Reading a nanobody interface on a bacterial sulfurtransferase, one variant at a time

The target is a sulfurtransferase from Candidatus Westeberhardia cardiocondylae, and the sequence shown may be only one domain of it.

Target sequence: MKSIKNVSVDSDGYLNNIFDWNKNIAIEIANCEGITLSEEHWKIINFFRSFYFHFNTLPSFRILVNKMLKEFENKKCNSCYLFYLFPGGPMKQAVKISGLPKQERCL

Starting nanobody, numbered sequentially along the chain: EVQLVESGGGLVQTGGSLRLSCTASGSLSDFLILGWYRQVPGTQYELVAGIPLRGGTKYEDSVKGRFTISRDNAKNTLYLQMNSLKPEDTGMYYCAGEDRETLEESWGQGTQVTVSS

Modelled complex:
């Protein structure tokens, strides 16, 4: 089993090489953000990574909220719950922890 | 558990070519990303080339223009074509992928590439 020993992040805390990501690195980034990853956090992280690599773009906030309605079954299905999980901003923190690039330019 | 098995390594002269193969026991579509990584003597692991499920490939700067990553989903095989090989390309080459459902990494056992002067 081989793992990357050093994580390189930019000045804003985003992983420099998205191919270097793994779950341990996600935990380290989350700890730097003051977040202990729960099962619900991991569902959101999986969604971000799956979406990004299927569609080559980040999900919008509306897409994320719609996913939460389906996944969490009446449990805190609004933006307040996302800020509970990611107090520094759900789109910002979930992207960082998922090892994905900053919001790309709109085209 | 999907297993990855590398082949195609060996000894070549400077300027030579090798084609590495990585065969998956399951579907390559079970991975969000796939890549070739190498450990050059005295260094940590580095990405050589990566290919996401969709989107563009990524190459380490020193191999750009010489190496090509590709995949054949019908054969469940990931390839690395290595041309214009240099002694600095010597190392153990690993195929690795991130499982799309668990996010866990799968790594092969590695294949040795040695480029002589």
């Amino acid at each position: 089993m081989k793992s990357i020993k050093n994580v390189s992040v930019d000045s804003d805390g985003y992983l420099n090489n998205i191919f270097d990501w793994n779950k341990n690195i996600a935990i380290e980034i989350a700890n730097c953000e003051g977040i202990t990853l729960s099962e619900e956090h991991w569902k959101i992280i999986n969604f971000f990574r799956s979406f990004y690599f299927h569609f080559n773009t980040l999900p919008s906030f509306r897409i994320l909220v719609n996913k939460m309605l389906k996944e969490f079954e009446n449990k805190k299905c609004n933006s307040c719950y996302l800020f509970y999980l990611f107090p520094g901003g759900p789109m910002k923190q979930a992207v960082k922890i998922s090892g994905l690039p900053k919001q790309e330019r709109c085209l | 558990e999907v297993q990855l098995v590398e082949s195609g390594g060996g000894l070549v002269q400077t300027g030579g070519s090798l084609r590495l193969s990585c065969t998956a026991s399951g579907s390559l579509s079970d991975f969000l990303i796939l890549g070739w990584y190498r450990q050059v003597p005295g260094t940590q692991y580095e990405l050589v080339a990566g290919i996401p499920l969709r989107g563009g490939t990524k190459y380490e700067d020193s191999v750009k223009g010489r190496f090509t990553i590709s995949r054949d989903n019908a054969k469940n095989t990931l390839y690395l074509q290595m041309n214009s090989l240099k002694p600095e390309d010597t190392g153990m080459y690993y195929c690795a992928g991130e499982d799309r459902e668990t996010l866990e990494e799968s790594w092969g056992q590695g294949t040795q590439v040695t480029v002589s002067s």

Every structure and every verdict on binding here is computed from a modeled interface, not measured in a lab.

The first variant is L32R/E98D, and its likely effect is that binding gets much weaker. In the starting design, L32 in CDR1 rests against the target's R49, S50 and F53, while E98 in CDR3 packs against W21 and forms a salt bridge with R49. With both mutations in place, the model can't position either residue with confidence. One plausible reason is charge: R32 brings a positive group towards the target's own positive R49. The starting design stays the best so far.

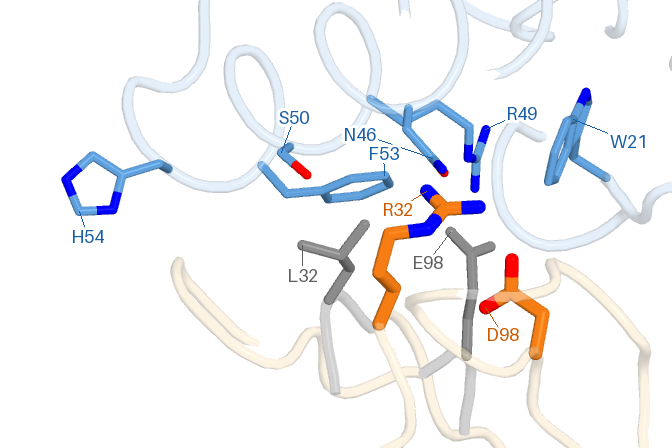
Close-up of L32R/E98D with the target's W21, N46, R49, S50, F53 and H54; the old side chains are gray, the new ones orange and the target's residues blue. The close-ups each come from a single predicted structure, whose polar contacts are dashed; the text counts only contacts that most of the models share.

Next comes K58G/E98Y. Swapping in this pair is predicted to leave the nanobody a much weaker binder of the target. K58, in CDR2, lies against the target's F19, and glycine has no side chain to do that. At 98, tyrosine is aromatic but uncharged, so it can't replace the salt bridge to R49, which may be the costlier loss. Neither new residue has a reliable modeled position, and the starting design is kept.

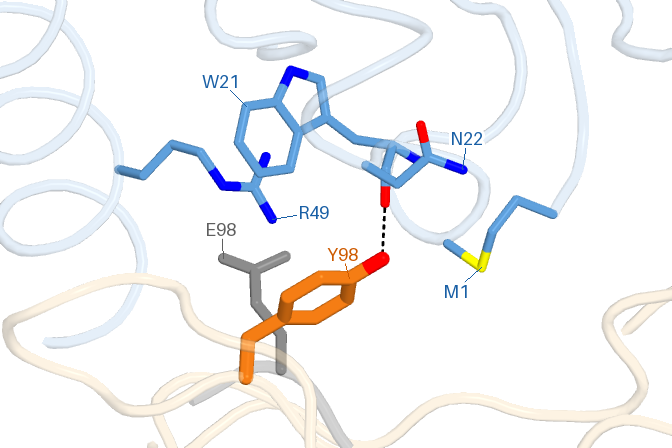
Close-up of E98Y with the target's M1, W21, N22 and R49.

With R54K/T102F, the model suggests that affinity for the target is lower than before, though not drastically. R54 in CDR2 packs on the target's H54 and pairs backbone to backbone with F53. K54 keeps the positive charge and the H54 contact, but the backbone pairing disappears. In CDR3, T102 makes only slight contact with K23, whereas the backbone of F102 hydrogen-bonds to it. Perhaps the lost pairing outweighs the gained bond. The starting design remains the best.

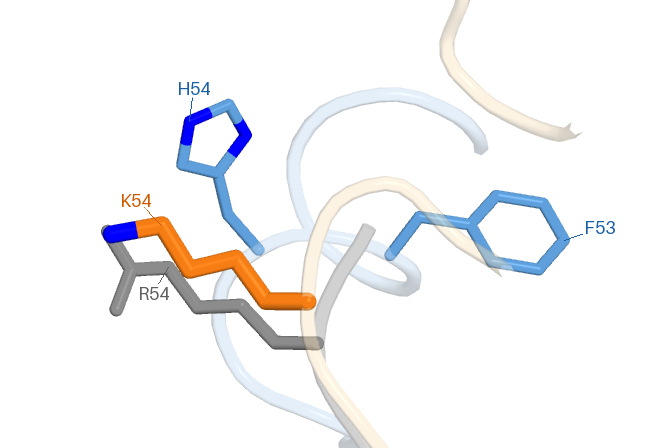
Close-up of R54K with the target's F53 and H54.

The likely effect of I33F/K58I/L103F is that binding gets much weaker. I33 in CDR1 packs on the target's F19 and F53, K58 on F19, and L103 in CDR3 sits among W21, K23, W42 and N46. None of the three replacements has a trustworthy placement. Phenylalanine is bulkier than leucine, so F103 may be too big for a spot already lined by two tryptophans. The mutations came together, so this stays a guess, and none is carried forward.

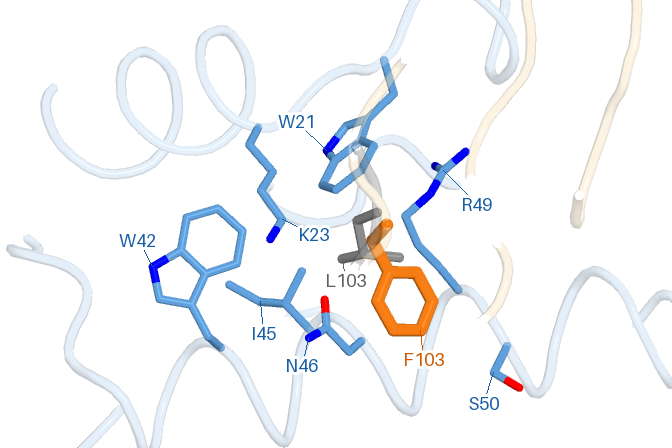
Close-up of L103F with the target's W21, K23, W42, I45, N46, R49 and S50.

K58G/E104D is predicted to leave the nanobody a weaker binder of the target. E104, in CDR3, forms a salt bridge with the target's K23, and D104 still does, as expected from a side chain with the same charge. The visible loss is at 58, where glycine hardly reaches F19. That may explain the drop, but the pair was only tested together here. The starting design stands.

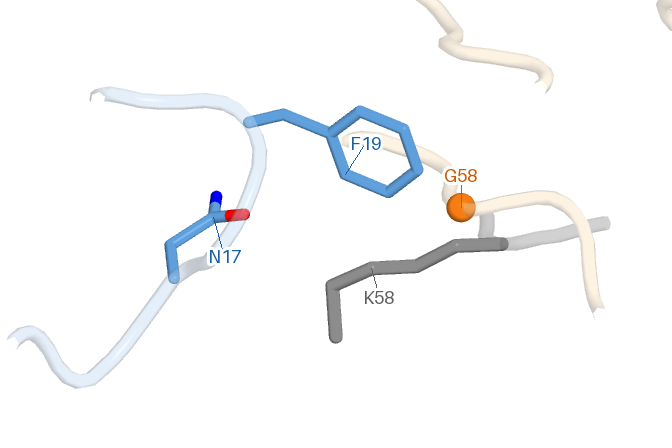
Close-up of K58G with the target's N17 and F19.

For L32F/G50L/R54V, the model suggests affinity for the target much lower than before. L32 and R54 hold their usual places against the target's R49, S50, F53 and H54, while G50, in CDR2, just grazes F19. After the change, all three positions lose a confident placement. Leucine at 50 adds bulk where there was no side chain, which could push the loop away from the target. The starting design is still the one to beat.

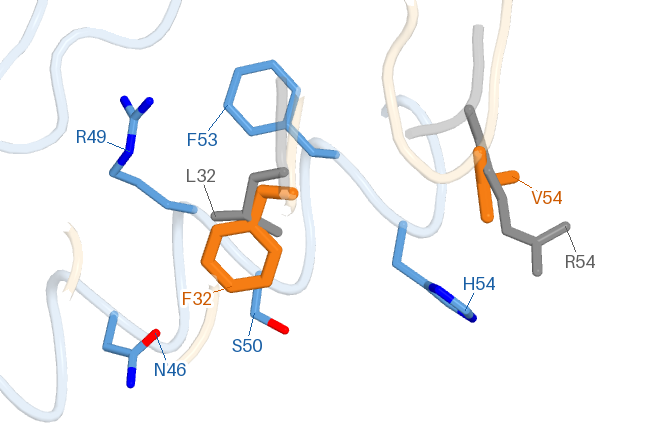
Close-up of L32F and R54V with the target's N46, R49, S50, F53 and H54.

Then comes I33T/E101S, whose likely effect is that binding gets stronger. T33 still packs on the target's F19 and F53, though it is smaller and more polar than isoleucine. S101, in CDR3, still uses its backbone to hydrogen-bond with N46, a contact that doesn't depend on the old glutamate side chain. Elsewhere, framework residue Y45 gains backbone pairing with the target's I4 and N6, and K58 now also packs on N17. Those extra contacts may account for the gain, but the two mutations can't be separated. Both are carried forward, and this is the new best design so far.

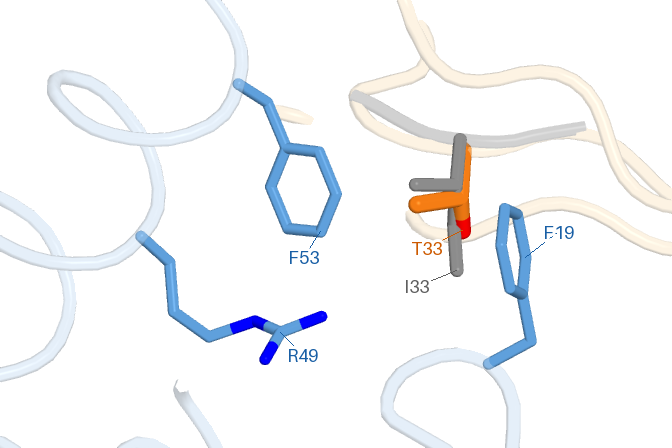
Close-up of I33T with the target's F19, R49 and F53.

On that background, swapping in L32F/G55Y/E98V is predicted to leave a much weaker binder of the target. F32 keeps the contacts of L32, and Y55, in CDR2, packs on the target's N56, which G55 only brushed. V98 still touches W21 but, being uncharged, loses the salt bridge to R49. Also gone are the backbone links from R54 to F53 and from S101 to N46, and the salt bridge from E104 to K23. A new hydrogen bond from E105 to N22 doesn't appear to compensate. Nothing is carried forward.

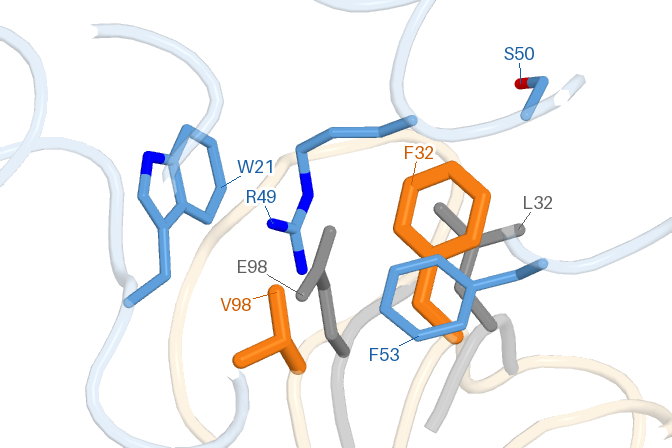
Close-up of L32F and E98V with the target's W21, R49, S50 and F53.

The model suggests that L32I/L53Y/S101T leaves affinity for the target much lower than before. I32 keeps R49 and F53 but loses S50. Y53, in CDR2, packs on H54, where L53 made only light contact with F53 and H54, and T101 keeps the backbone hydrogen bond to N46. The contacts change too little to explain so large a drop; the different shape of isoleucine at 32 is one candidate. The best design so far is unchanged.

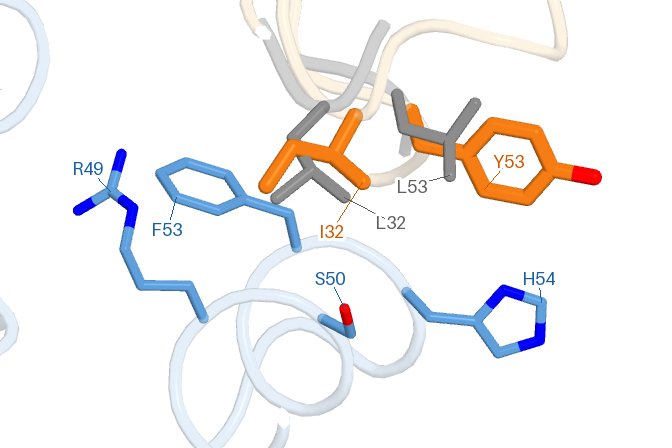
Close-up of L32I and L53Y with the target's R49, S50, F53 and H54.

The likely effect of L53P/E98G is that binding gets much weaker. P53 gains packing on the target's F53, but G98, with no side chain, gives up both W21 and the salt bridge to R49. Backbone pairing from Y45 to I4 and from R54 to F53 goes too. New hydrogen bonds to N46, from the backbone of R100, and to N22, from E105, seem not to make up for this. The loss of the charged side chain at 98 is a reasonable suspect. Neither mutation is kept.

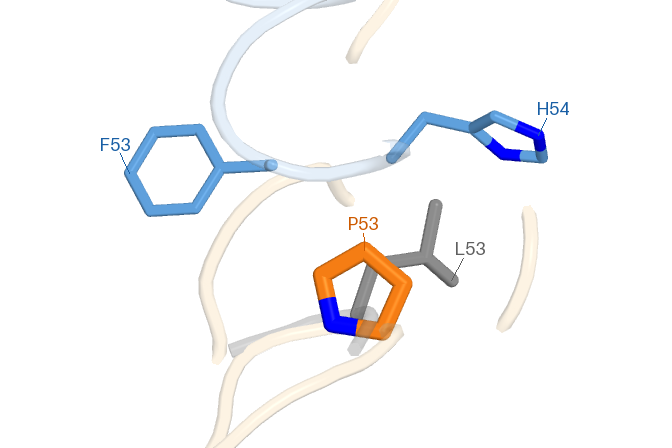
Close-up of L53P with the target's F53 and H54.

T33Y/R54Q is predicted to leave the nanobody a much weaker binder of the target. On paper Y33 does more than T33: it keeps F19 and F53 and adds hydrogen bonds to K5 and to the backbone of F19. Q54 keeps its packing on H54 and its pairing with F53, but loses a hydrogen bond to the backbone of H54. Y45 also loses its pairing with I4, and K58 its packing on N17. Perhaps the much larger tyrosine shifts its surroundings. The best design so far holds.

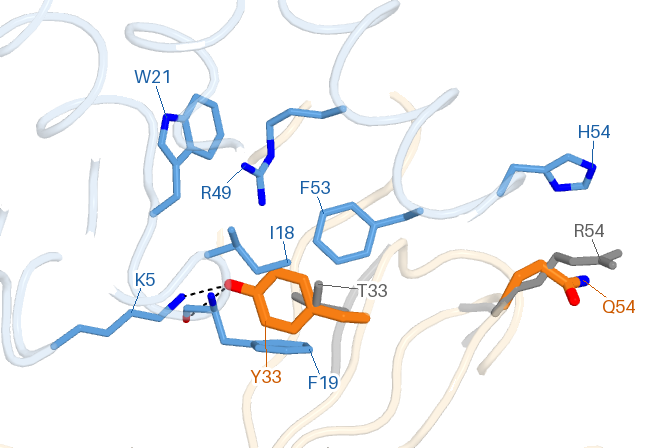
Close-up of T33Y and R54Q with the target's K5, I18, F19, W21, R49, F53 and H54.

With G50V/T102H, the model suggests affinity for the target much lower than before. Both original residues make only slight contact, G50 with F19 and T102 with K23, yet neither replacement can be placed with confidence. Valine adds a side chain at a position that had none, so crowding near F19 is a possible cause. Neither mutation is carried forward.

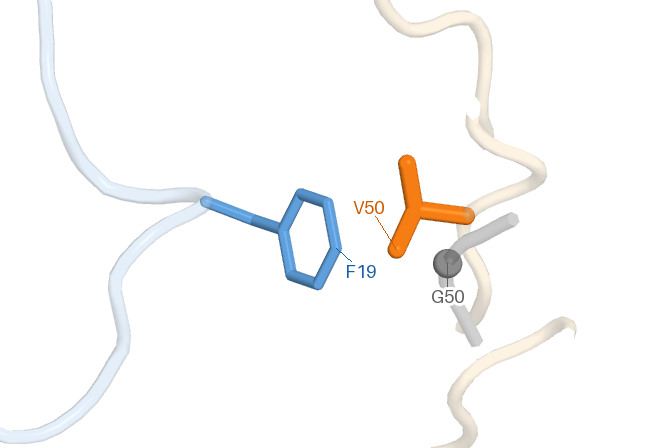
Close-up of G50V with the target's F19.

The likely effect of K58G/E105Q is that binding gets stronger. At first sight that is surprising: G58 loses the packing on N17 and most of the contact with F19, and the uncharged Q105 can't keep E105's salt bridge to the target's K5. Meanwhile framework residue Q44 gains a hydrogen bond to S3 and packs on it, and Y37 moves from K5 and the backbone of F19 to I4. The framework may be settling better against this loop, though the contacts don't settle the matter. Both mutations join the new best design so far.

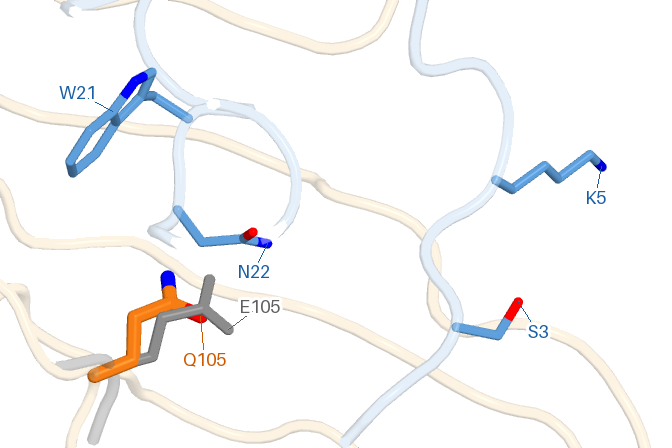
Close-up of E105Q with the target's S3, K5, W21 and N22.

Swapping in L34M/R100A/E104D is predicted to leave the nanobody a stronger binder of the target. L34, in CDR1, has no steady contact with the target, and neither does M34. A100 gives up R100's hydrogen bond to H54. D104 keeps the salt bridge to K23, since it keeps the negative charge, and the backbone of T102 now hydrogen-bonds to K23 as well. That extra bond may help, but nothing here isolates one mutation. All three are carried forward as the new best design so far.

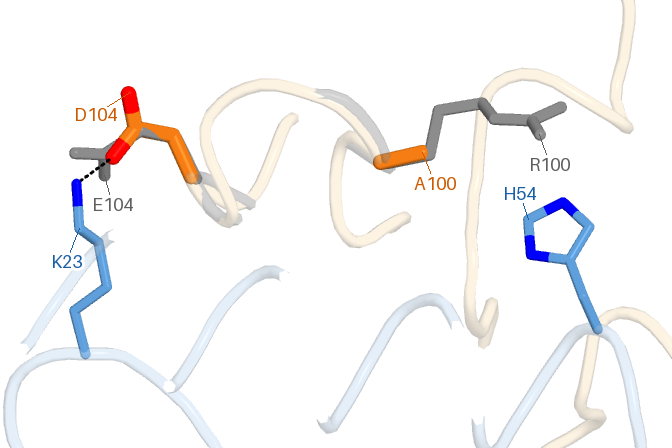
Close-up of R100A and E104D with the target's K23 and H54.

For L32T/P52N/D104Y, the model suggests affinity for the target much lower than before. L32 packs on R49, S50 and F53; P52, in CDR2, packs on F19 and F53; D104 holds its salt bridge to K23. None of the replacements has a dependable position. Tyrosine has no negative charge to offer K23, which is one likely contributor among three changes. The best design so far stays put.

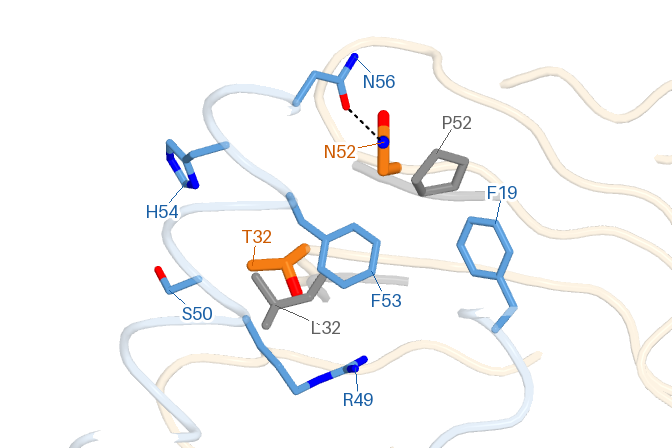
Close-up of L32T and P52N with the target's F19, R49, S50, F53, H54 and N56.

The likely effect of I51L/T102V is that binding gets much weaker. In CDR2, L51 grazes F19 just as I51 did. V102 loses the backbone hydrogen bond to K23, S101 loses its own to N46, and D104 loses its salt bridge to K23; L53 gains packing on F53. The broken CDR3 contacts fit the drop, though which mutation upsets them is unclear. Neither is kept.

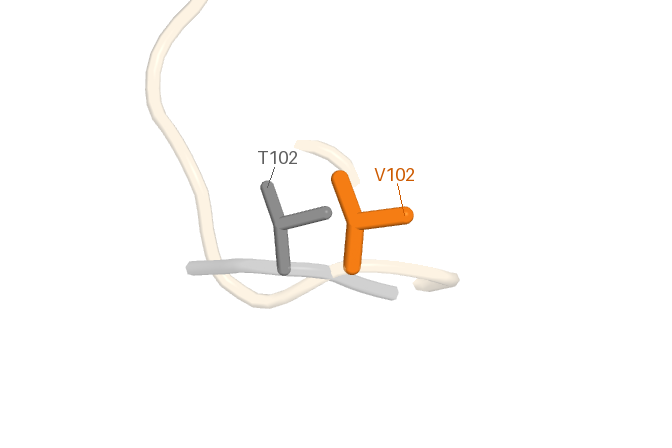
Close-up of T102V; no target residue is close enough to be drawn.

R54Y/G56F/L103P is predicted to leave the nanobody a much weaker binder of the target. Y54 packs on H54, and F56, in CDR2, touches F19 as lightly as G56 did. P103 keeps W21, K23 and W42 but loses I45 and N46. The CDR3 links to K23, from T102's backbone and D104's side chain, vanish, while Y37 gains a hydrogen bond to the backbone of F19. Proline's rigidity may disturb the loop. The best design so far is kept.

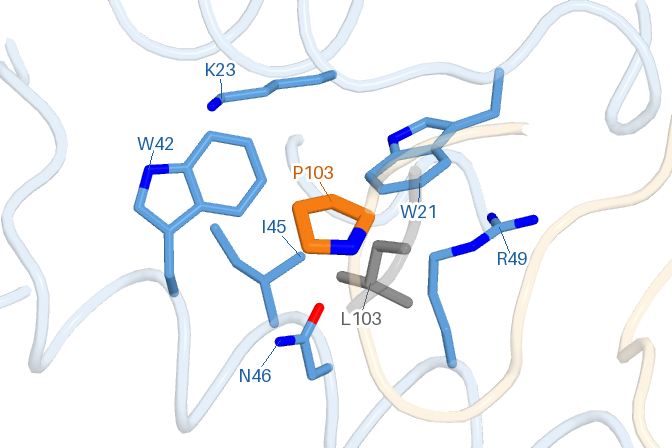
Close-up of L103P with the target's W21, K23, W42, I45, N46 and R49.

The overall best is therefore the design carrying I33T, L34M, K58G, R100A, E101S, E104D and E105Q, predicted to bind far more strongly than the start.

Final design: EVQLVESGGGLVQTGGSLRLSCTASGSLSDFLTMGWYRQVPGTQYELVAGIPLRGGTGYEDSVKGRFTISRDNAKNTLYLQMNSLKPEDTGMYYCAGEDASTLDQSWGQGTQVTVSS

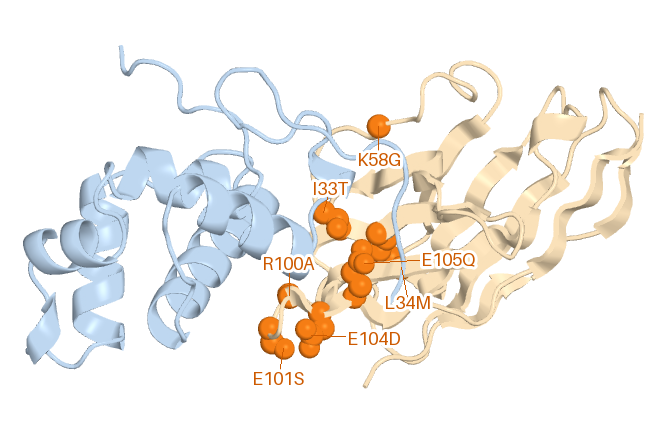
The whole final complex, with the target in pale blue, the nanobody in pale orange and the side chains that differ from the start as orange spheres.

So what does this target want from a binder? The predictions favor leucine at 32, against the target's R49, S50 and F53, and leucine at 103, among W21, K23, W42, I45 and N46. They favor glutamate at 98, where its charge meets R49 and its side chain lies on W21; even aspartate there came with a large predicted loss. Position 104 needs a negative charge for K23, and aspartate serves in the final design.

Some positions work through the backbone. Residue 101 held its bond to N46 as glutamate, serine or threonine, while 102 is best left as threonine, since phenylalanine, histidine and valine all came with losses. At 33, threonine is favored over the bulkier aromatics. Proline at 52 and glycine at 50 also look worth keeping, as does the framework edge around Q44 and Y45, which lies along the target's K2 to K5.

What to avoid is bulk at 50, loss of charge at 98 or 104, and replacing L32 or L103. Most of these mutations were tried in company, so the blame is shared. K58G is the caution: it appears in two weaker variants and one stronger one, so its value seems to depend on what surrounds it.